# Designing a minibinder against an acyl carrier protein

The target is an acyl carrier protein from Burkholderiaceae.

Target sequence: MMEVKEVRQCSSEGEAVAWQRVCEQVSELLIIHFGLMDKQVTFATRLDEDLALDSLDLVEFGMVLRDQFQVDLSIEMLRLPYTVGDMASLVAAALAESQEKG

Starting binder: SLLEFFQRIFEIFERYPEIRQILREFKKQFESLGPDFDDEEYEKIREQFRKQVEEEVPDEEVDLLVEFLDFLIEQIRKKARRRRRRRRRRRRQ

The predicted pose of the binder on its target:
């Protein structure tokens, strides 16, 4: 009877809102850092094919993300996330992991 | 491996912040040439890059940075060729 209470205290709704907020922040930083205010940037936008970002751009942006979010993803950015959504998901996952440990 | 290569590049960027600026400057230089520069012109600019980074980092890091420049320039050439093909195929406007 009491066995399920502790398992259900984990809120997946709160985690989803936190994920979406982080993804929105990452997208805003991307737009500001690369000057993309005149482009339609969505989570489906392709970093290479649509935004013409290269490996130097992505390493540099990884440093921006590290300074902003205190997560170090510069190496993961060099694995060439395909879309803005992929990149944002890397950041959100790293933040969730860091908050659990710290 | 490719992951280890990029790990070392990031470590160089952390330790020697001026290297990112040098890379950005040479990236711009290659972008202004367009995709059709020949091997002789490429080798000249590549040697200029090598000489400039030799002043900033130990010798073993120089070769790594030249490899990264080669990787970066190939990305730039592929993008320029894609844009040229798209423009030639377009019928809008």
């Amino acid at each position: 009877m009491m066995e399920v209470k502790e398992v259900r205290q984990c809120s997946s709704e709160g985690e989803a809102v936190a994920w979406q907020r982080v993804c929105e922040q990452v997208s805003e930083l991307l737009i500001i850092h690369f000057g993309l205010m005149d482009k339609q940037v969505t989570f489906a936008t392709r970093l290479d094919e649509d935004l013409a970002l290269d490996s130097l751009d992505l390493v540099e942006f990884g440093m921006v993300l590290r300074d902003q979010f205190q997560v170090d993803l510069s190496i993961e950015m060099l694995r060439l996330p395909y879309t803005v959504g992929d990149m944002a998901s890397l950041v959100a996952a790293a933040l969730a992991e860091s908050q659990e440990k710290g | 491996s490719l992951l280890e290569f990029f790990q070392r590049i990031f470590e160089i960027f952390e330790r020697y912040p001026e290297i990112r600026q040098i890379l950005r400057e040479f990236k711009k230089q290659f972008e202004s040439l367009g995709p059709d520069f020949d091997d002789e012109e490429y080798e000249k600019i590549r040697e200029q890059f090598r000489k400039q980074v030799e002043e900033e980092v130990p010798d073993e890091e120089v070769d790594l940075l030249v490899e990264f420049l080669d990787f970066l320039i190939e990305q730039i050439r592929k993008k320029a060729r894609r844009r040229r093909r798209r423009r030639r195929r377009r019928r809008r406007q």

The structures and binding effects described here are all model predictions, not measurements, and experiments might show something different.

## Helix 1 near I75, helix 4 near S55

The first design put Q7F and F10Y into the starting binder, which served as the first parent (the best design so far). In the presence of Q7F and F10Y, predicted binding to the target appeared about unchanged, so the parent stayed as it was. On the binder's helix 1, Q7 had only grazed the target's I75, while F7 packed against it. F10 had packed on the target's M63 and S74; Y10 kept both, added V59 and formed a hydrogen bond with R66. The contacts don't explain why these additions brought no gain.

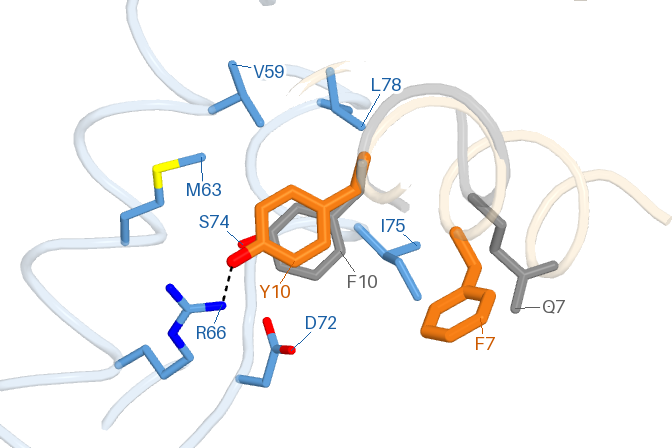
Q7F and F10Y near the target's V59, M63, R66 and I75, with the old side chains in gray, the new ones in orange and the target's residues in blue. Each close-up shows one of several predicted models, with close polar atoms joined by dashes; only those that persist from model to model count as bonds in the text.

The next design carried F68V and Q75S, both on the binder's helix 4. With F68V and Q75S, the binder was predicted to bind the target less tightly, and neither swap was kept. F68 had packed on the target's S55 and L56, and Q75 had hydrogen-bonded to both the side chain and the backbone of S55. The model could not place the replacements reliably. Both are smaller, so they probably reached the target less well.

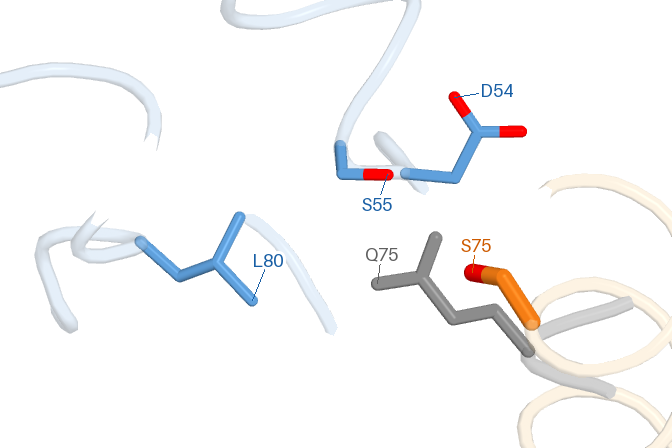
Q75S near the target's D54, S55 and L80.

R20Y and L23P changed the binder's helix 2. Introduced into the parent, they produced a predicted loss in binding, and the parent was retained. R20 had packed on the target's M63 and L23 on its L56; no trustworthy position emerged for Y20 or P23. Proline fits poorly inside a helix, so L23P may have disturbed more than its own contact, though the two swaps were not tested apart.

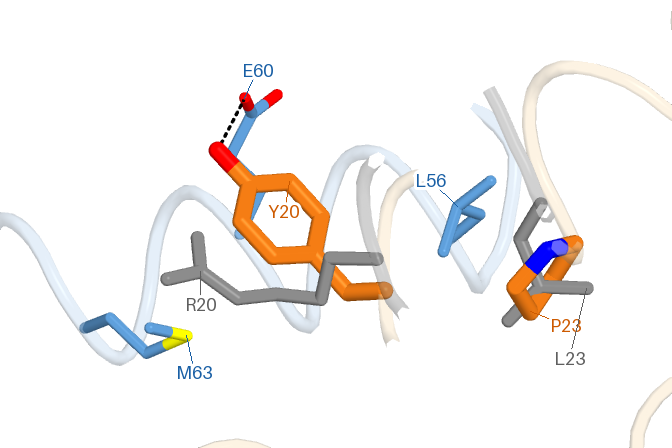
R20Y and L23P near the target's L56, E60 and M63.

Another design combined Q7F, S32A, F71L and Q75E. The predicted effect of the four swaps on binding was favorable, and all four were carried into a new parent. F7 again packed on the target's I75. E75 kept both of Q75's hydrogen bonds to S55 and also packed on that residue, despite sitting near the like-charged D54. L71 only grazed S55, where F71 had packed, and residue 32 had no steady contact either way. The longer reach of glutamate compared with serine may suit this spot, but the gain can't be assigned to any one swap.

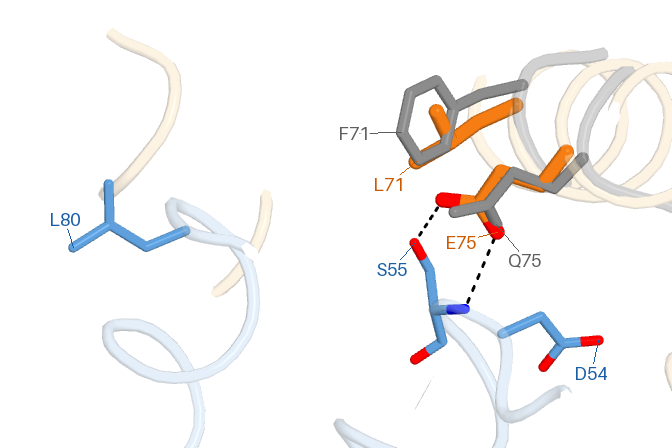
F71L and Q75E near the target's D54, S55 and L80.

## Helix 1 at M63, with the charged contacts around it

F13Y and L71H came next. In the presence of F13Y and L71H, predicted binding appeared diminished, and the parent was left alone. F13 had packed on the target's L56, V59 and M63; Y13 kept V59 and M63 but lost L56. H71 lost the slight touch on S55. Elsewhere in the binder, R20 no longer packed on the target's E60, nor R24 on its L56. The hydroxyl of tyrosine may be unwelcome in so greasy a spot.

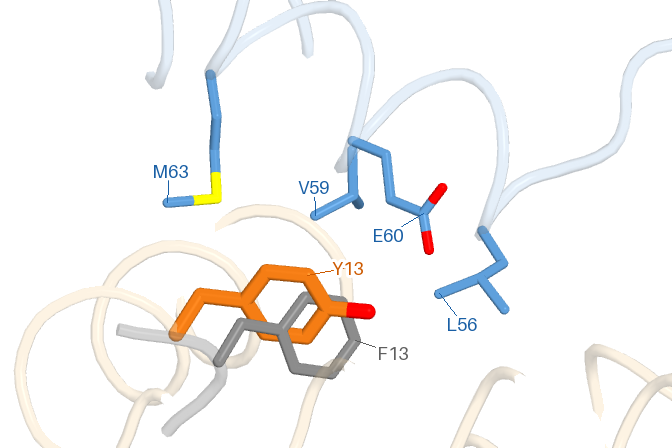
F13Y near the target's L56, V59, E60 and M63.

The following design held R24A and E75D. With R24A and E75D, the binder was predicted to bind the target far less tightly, and both swaps were dropped. R24 had packed on the target's L56 and formed salt bridges with D57 and E60, which alanine cannot do. E75 had held S55 through hydrogen bonds and packing; aspartate keeps the charge but is shorter. Neither new side chain was placed with confidence, and the two effects can't be separated.

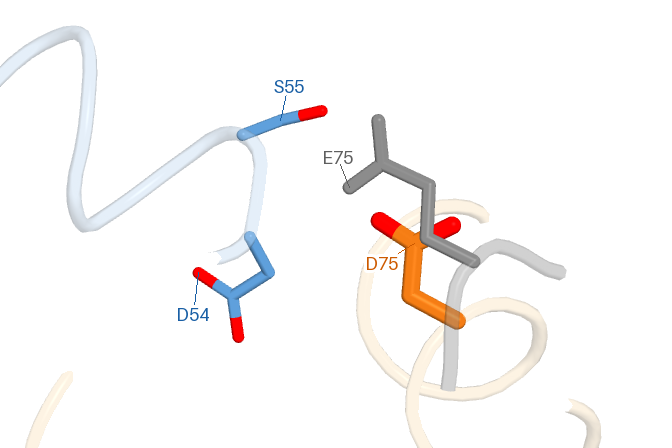
E75D near the target's D54 and S55.

F13Y returned alongside E14R, K79S and R83M. Introduced into the parent, the four swaps produced a large predicted loss in binding, so none went forward. The binder's E14 had packed on the target's M63 and formed a salt bridge with R66. K79 had paired with D48 and hydrogen-bonded to the backbone of L53, while R83 had only skimmed A52. No replacement had a dependable pose. Arginine at 14 would set positive against positive at R66, a likely part of the damage.

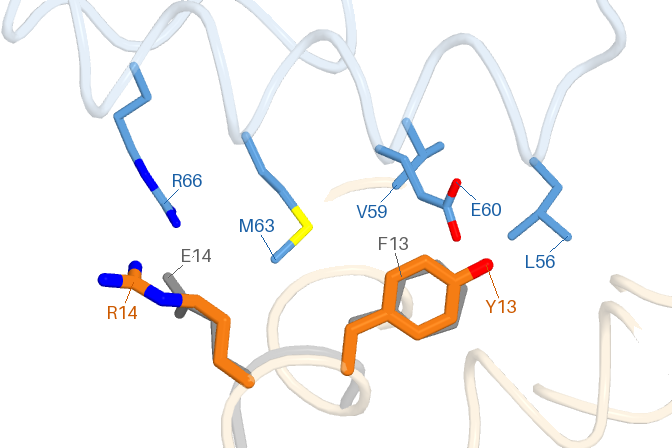
F13Y and E14R, laid onto the earlier design's pose, near the target's L56, V59, M63 and R66.

## Helix 1 along L73, I75 and L78

F6I and F13Q were tried together. The predicted effect of F6I and F13Q on binding was unfavorable, and the parent held. F6 had packed on the target's I75 and L78, and F13 on L56, V59 and M63. The model settled on no clear position for I6 or Q13. Isoleucine is still greasy, but glutamine brings a polar group to a hydrophobic site, which may have cost more.

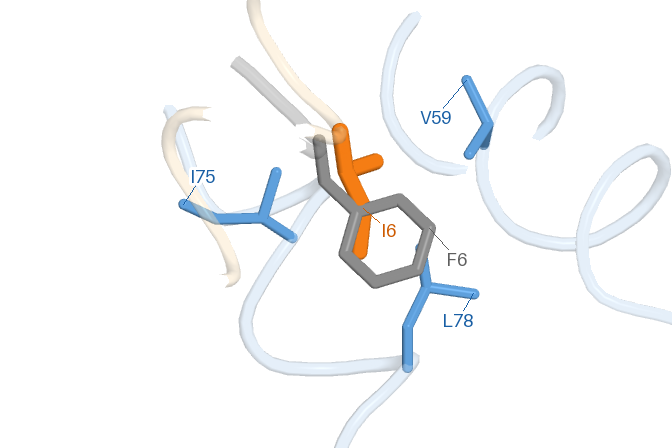
F6I, laid onto the earlier design's pose, near the target's V59, I75 and L78.

The next design brought together F10A, F13Q, E75S and R83L. In the presence of these swaps, predicted binding appeared greatly diminished, and the parent stayed. F10 had packed broadly, on the target's V59, G62, M63, S74 and I75, beside F13's contacts. E75 had held S55, and R83 had barely met A52. None of the new side chains was confidently placed. Losing two aromatic rings from helix 1 probably removed much of the packing, but E75S may have contributed too.

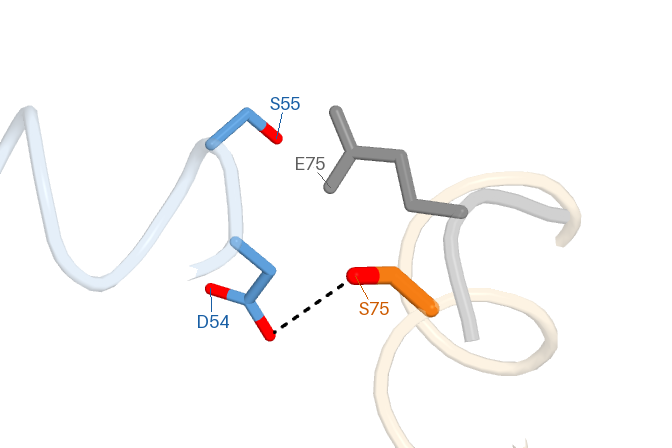
E75S near the target's D54 and S55.

F6Y, F7K, E75S and R82K followed. With these four swaps, the binder was predicted to bind the target less tightly, and all were set aside. F6 had packed on the target's I75 and L78, F7 on I75, and E75 on S55, while R82 had formed a salt bridge with D48. The poses of the new residues were uncertain. R82K keeps the positive charge, whereas F7K puts one beside a greasy isoleucine, a plausible source of trouble.

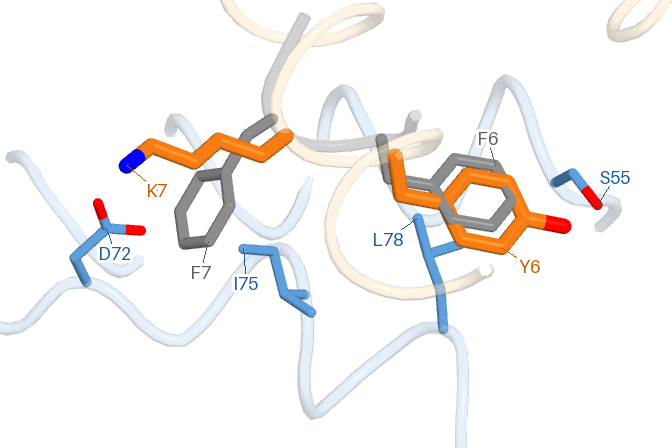
F6Y and F7K near the target's S55, I75 and L78.

L3A and F6L made two side chains on helix 1 smaller. Introduced into the parent, L3A and F6L produced a large predicted gain in binding, and both were carried into a new parent. A3 packed on the target's R79, where L3 had packed on I75. L6 kept L78, gave up I75 and gained S55 and V59. Around them, the binder's F7 added L78 and F10 added L73, although F10 lost V59 and K27 lost its salt bridge with D57. Less bulk may have let the neighboring rings fit better; the two swaps were never separated.

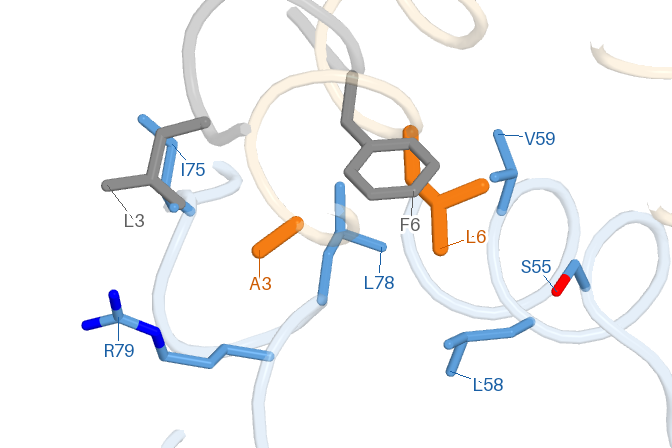
L3A and F6L near the target's S55, V59, I75, L78 and R79.

L2K and F10Y were then added. The predicted effect of L2K and F10Y on binding was favorable, and both joined a new parent. L2 had made no steady contact, and K2 just brushed the target's S55. Y10 kept F10's packing on M63 and L73 and exchanged its packing on R66 for a hydrogen bond. Tyrosine offers both a ring and a polar group, which may suit this mixed site, though F10Y had brought no clear gain beside Q7F.

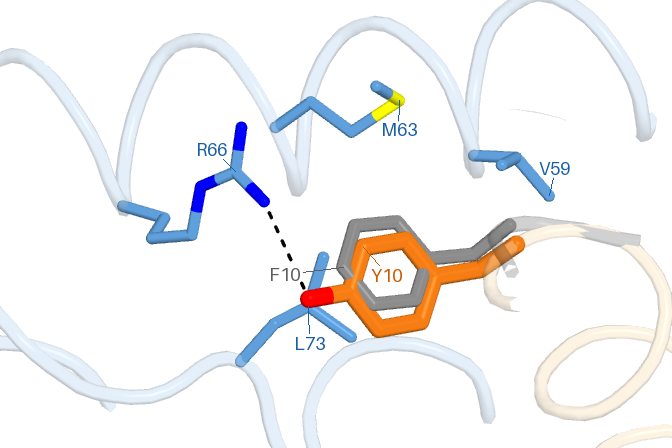
F10Y near the target's V59, M63, R66 and L73.

## Helices 2 and 4 around D54, and helix 1 at R66

K27L and L72I were the next pair. In the presence of K27L and L72I, predicted binding appeared greatly diminished, and the parent remained. K27 had formed a salt bridge with the target's D54, and L72 had packed on S55 and L56. Neither replacement was placed reliably. Leucine at 27 gives up the charge that faced D54, a likely cost; L72I is a subtler change of shape whose share is unknown.

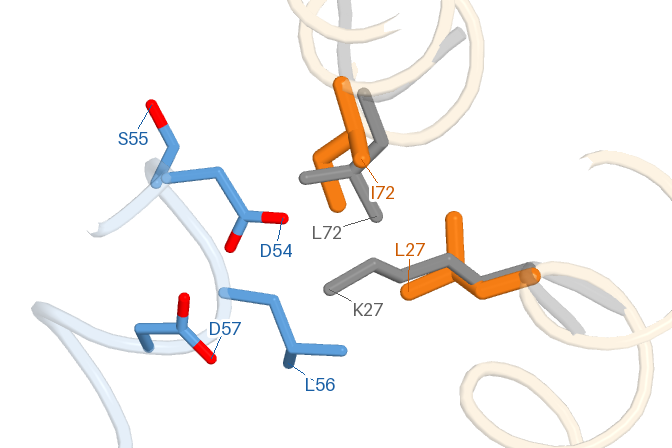
K27L and L72I, laid onto the earlier design's pose, near the target's D54, S55, L56 and D57.

R24N and E75K followed. With R24N and E75K, the binder was predicted to bind the target far less tightly, and neither swap was kept. R24 had packed on the target's L56 and paired with D57 and E60; E75 had packed on D54 and hydrogen-bonded to S55. Both new poses were unclear. Asparagine lacks the charge for those salt bridges. Lysine would bring a charge opposite to D54's, but any benefit was not enough to rescue the pair.

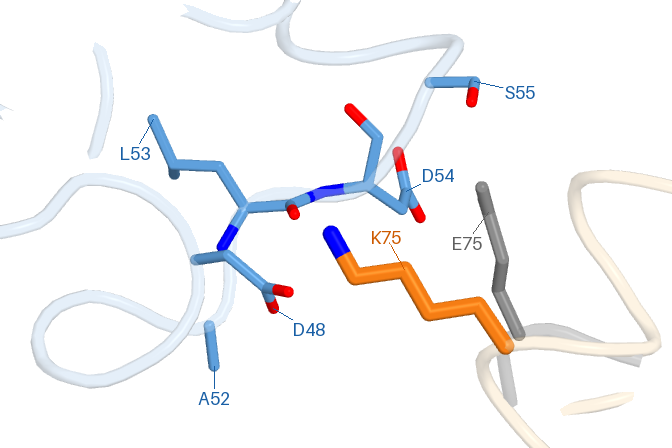
E75K, laid onto the earlier design's pose, near the target's D48, A52, D54 and S55.

The next design contained R20H, E56I, K79R and R90A. Introduced into the parent, the four swaps produced a predicted loss in binding, and the parent was unchanged. R20 had packed on and paired with the target's E60; H20 only grazed E60 and L56. K79 had hydrogen-bonded to the backbone of A52 and L53, whereas R79 paired with D48 instead, still packing on A52. Positions 56 and 90 had no steady contact before or after. Histidine is usually a weaker positive partner than arginine, which may explain part of the loss.

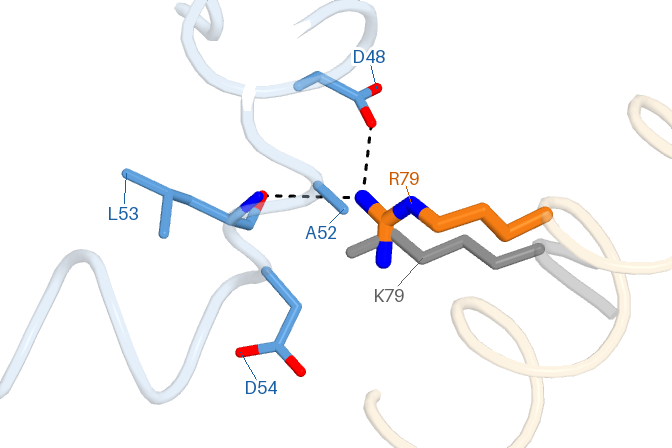
K79R near the target's D48, A52, L53 and D54.

F7T and E75Y came together. The predicted effect of F7T and E75Y on binding was strongly unfavorable, and both were discarded. F7 had packed on the target's L73, S74, I75 and L78, and E75 had held S55 while packing on D54. The model gave no firm pose for T7 or Y75. Threonine is much smaller than phenylalanine and probably could not cover the same surface, but E75Y may share the blame.

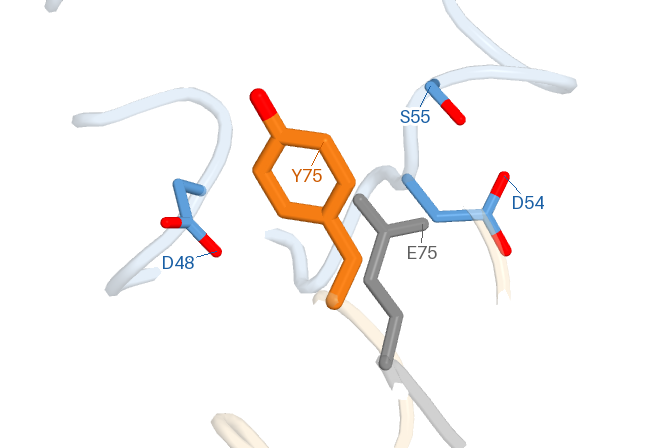
E75Y near the target's D48, D54 and S55.

Y10R was paired with K27Q. In the presence of Y10R and K27Q, predicted binding appeared greatly diminished, and the parent stood. R10 still packed on the target's M63 but lost L73 and sat near the like-charged R66. Q27 made a hydrogen bond with D54 where K27 had made a salt bridge. The binder's L6 also lost S55 and V59, and F7 lost L73. Repulsion at R66 is a likely contributor.

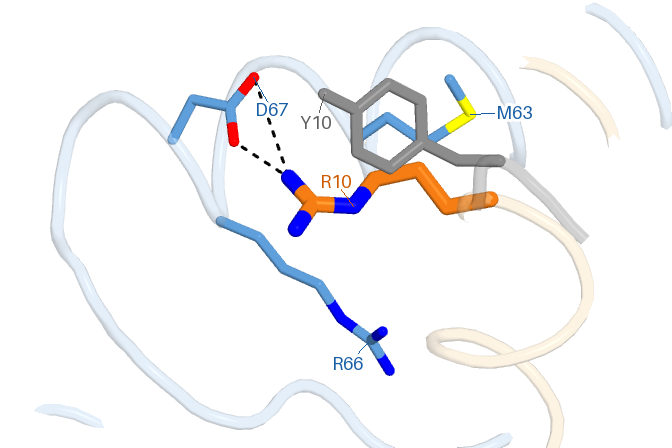
Y10R, with the old binder laid onto the new pose, near the target's M63, R66 and D67.

## The whole interface

The best design overall was the parent that gained L2K and F10Y. It also carried Q7F, S32A, F71L, Q75E, L3A and F6L, and was predicted to bind far more tightly than the starting binder.

Final binder: SKAEFLFRIYEIFERYPEIRQILREFKKQFEALGPDFDDEEYEKIREQFRKQVEEEVPDEEVDLLVEFLDLLIEEIRKKARRRRRRRRRRRRQ

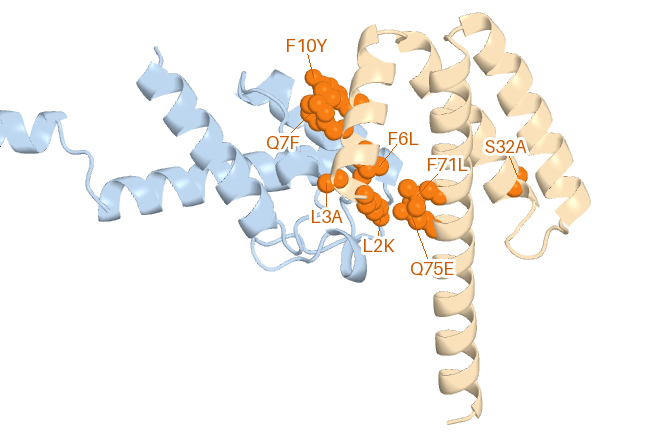
The whole final complex, with the target in pale blue, the binder in pale orange and the side chains that differ from the start as orange spheres.

## What this target wants from a binder

The predictions favor a greasy face on the binder's helix 1, set against the target's L56, V59, M63, L73, I75 and L78. Phenylalanine suits positions 7 and 13: lysine or threonine at 7, and tyrosine or glutamine at 13, appeared only in weaker designs. Position 6 did best as leucine, alongside L3A. Position 10 favors an aromatic, with tyrosine also reaching R66; alanine and arginine there came with large losses. E14 offers R66 a negative partner.

On helix 2, positive side chains at 20, 24 and 27 suit the target's acidic D54, D57 and E60. On helix 4, F68 and L72 cover S55 and L56, K79 and R82 serve the edge near A52 and D48, and glutamate at 75 holds S55. Serine, aspartate, lysine and tyrosine at 75 all came in losing designs.

What to avoid is polar or charged groups in the greasy face, positive charge near R66, and loss of positive charge near the acids. These lessons keep some doubt, because every swap was tested in company and none was isolated.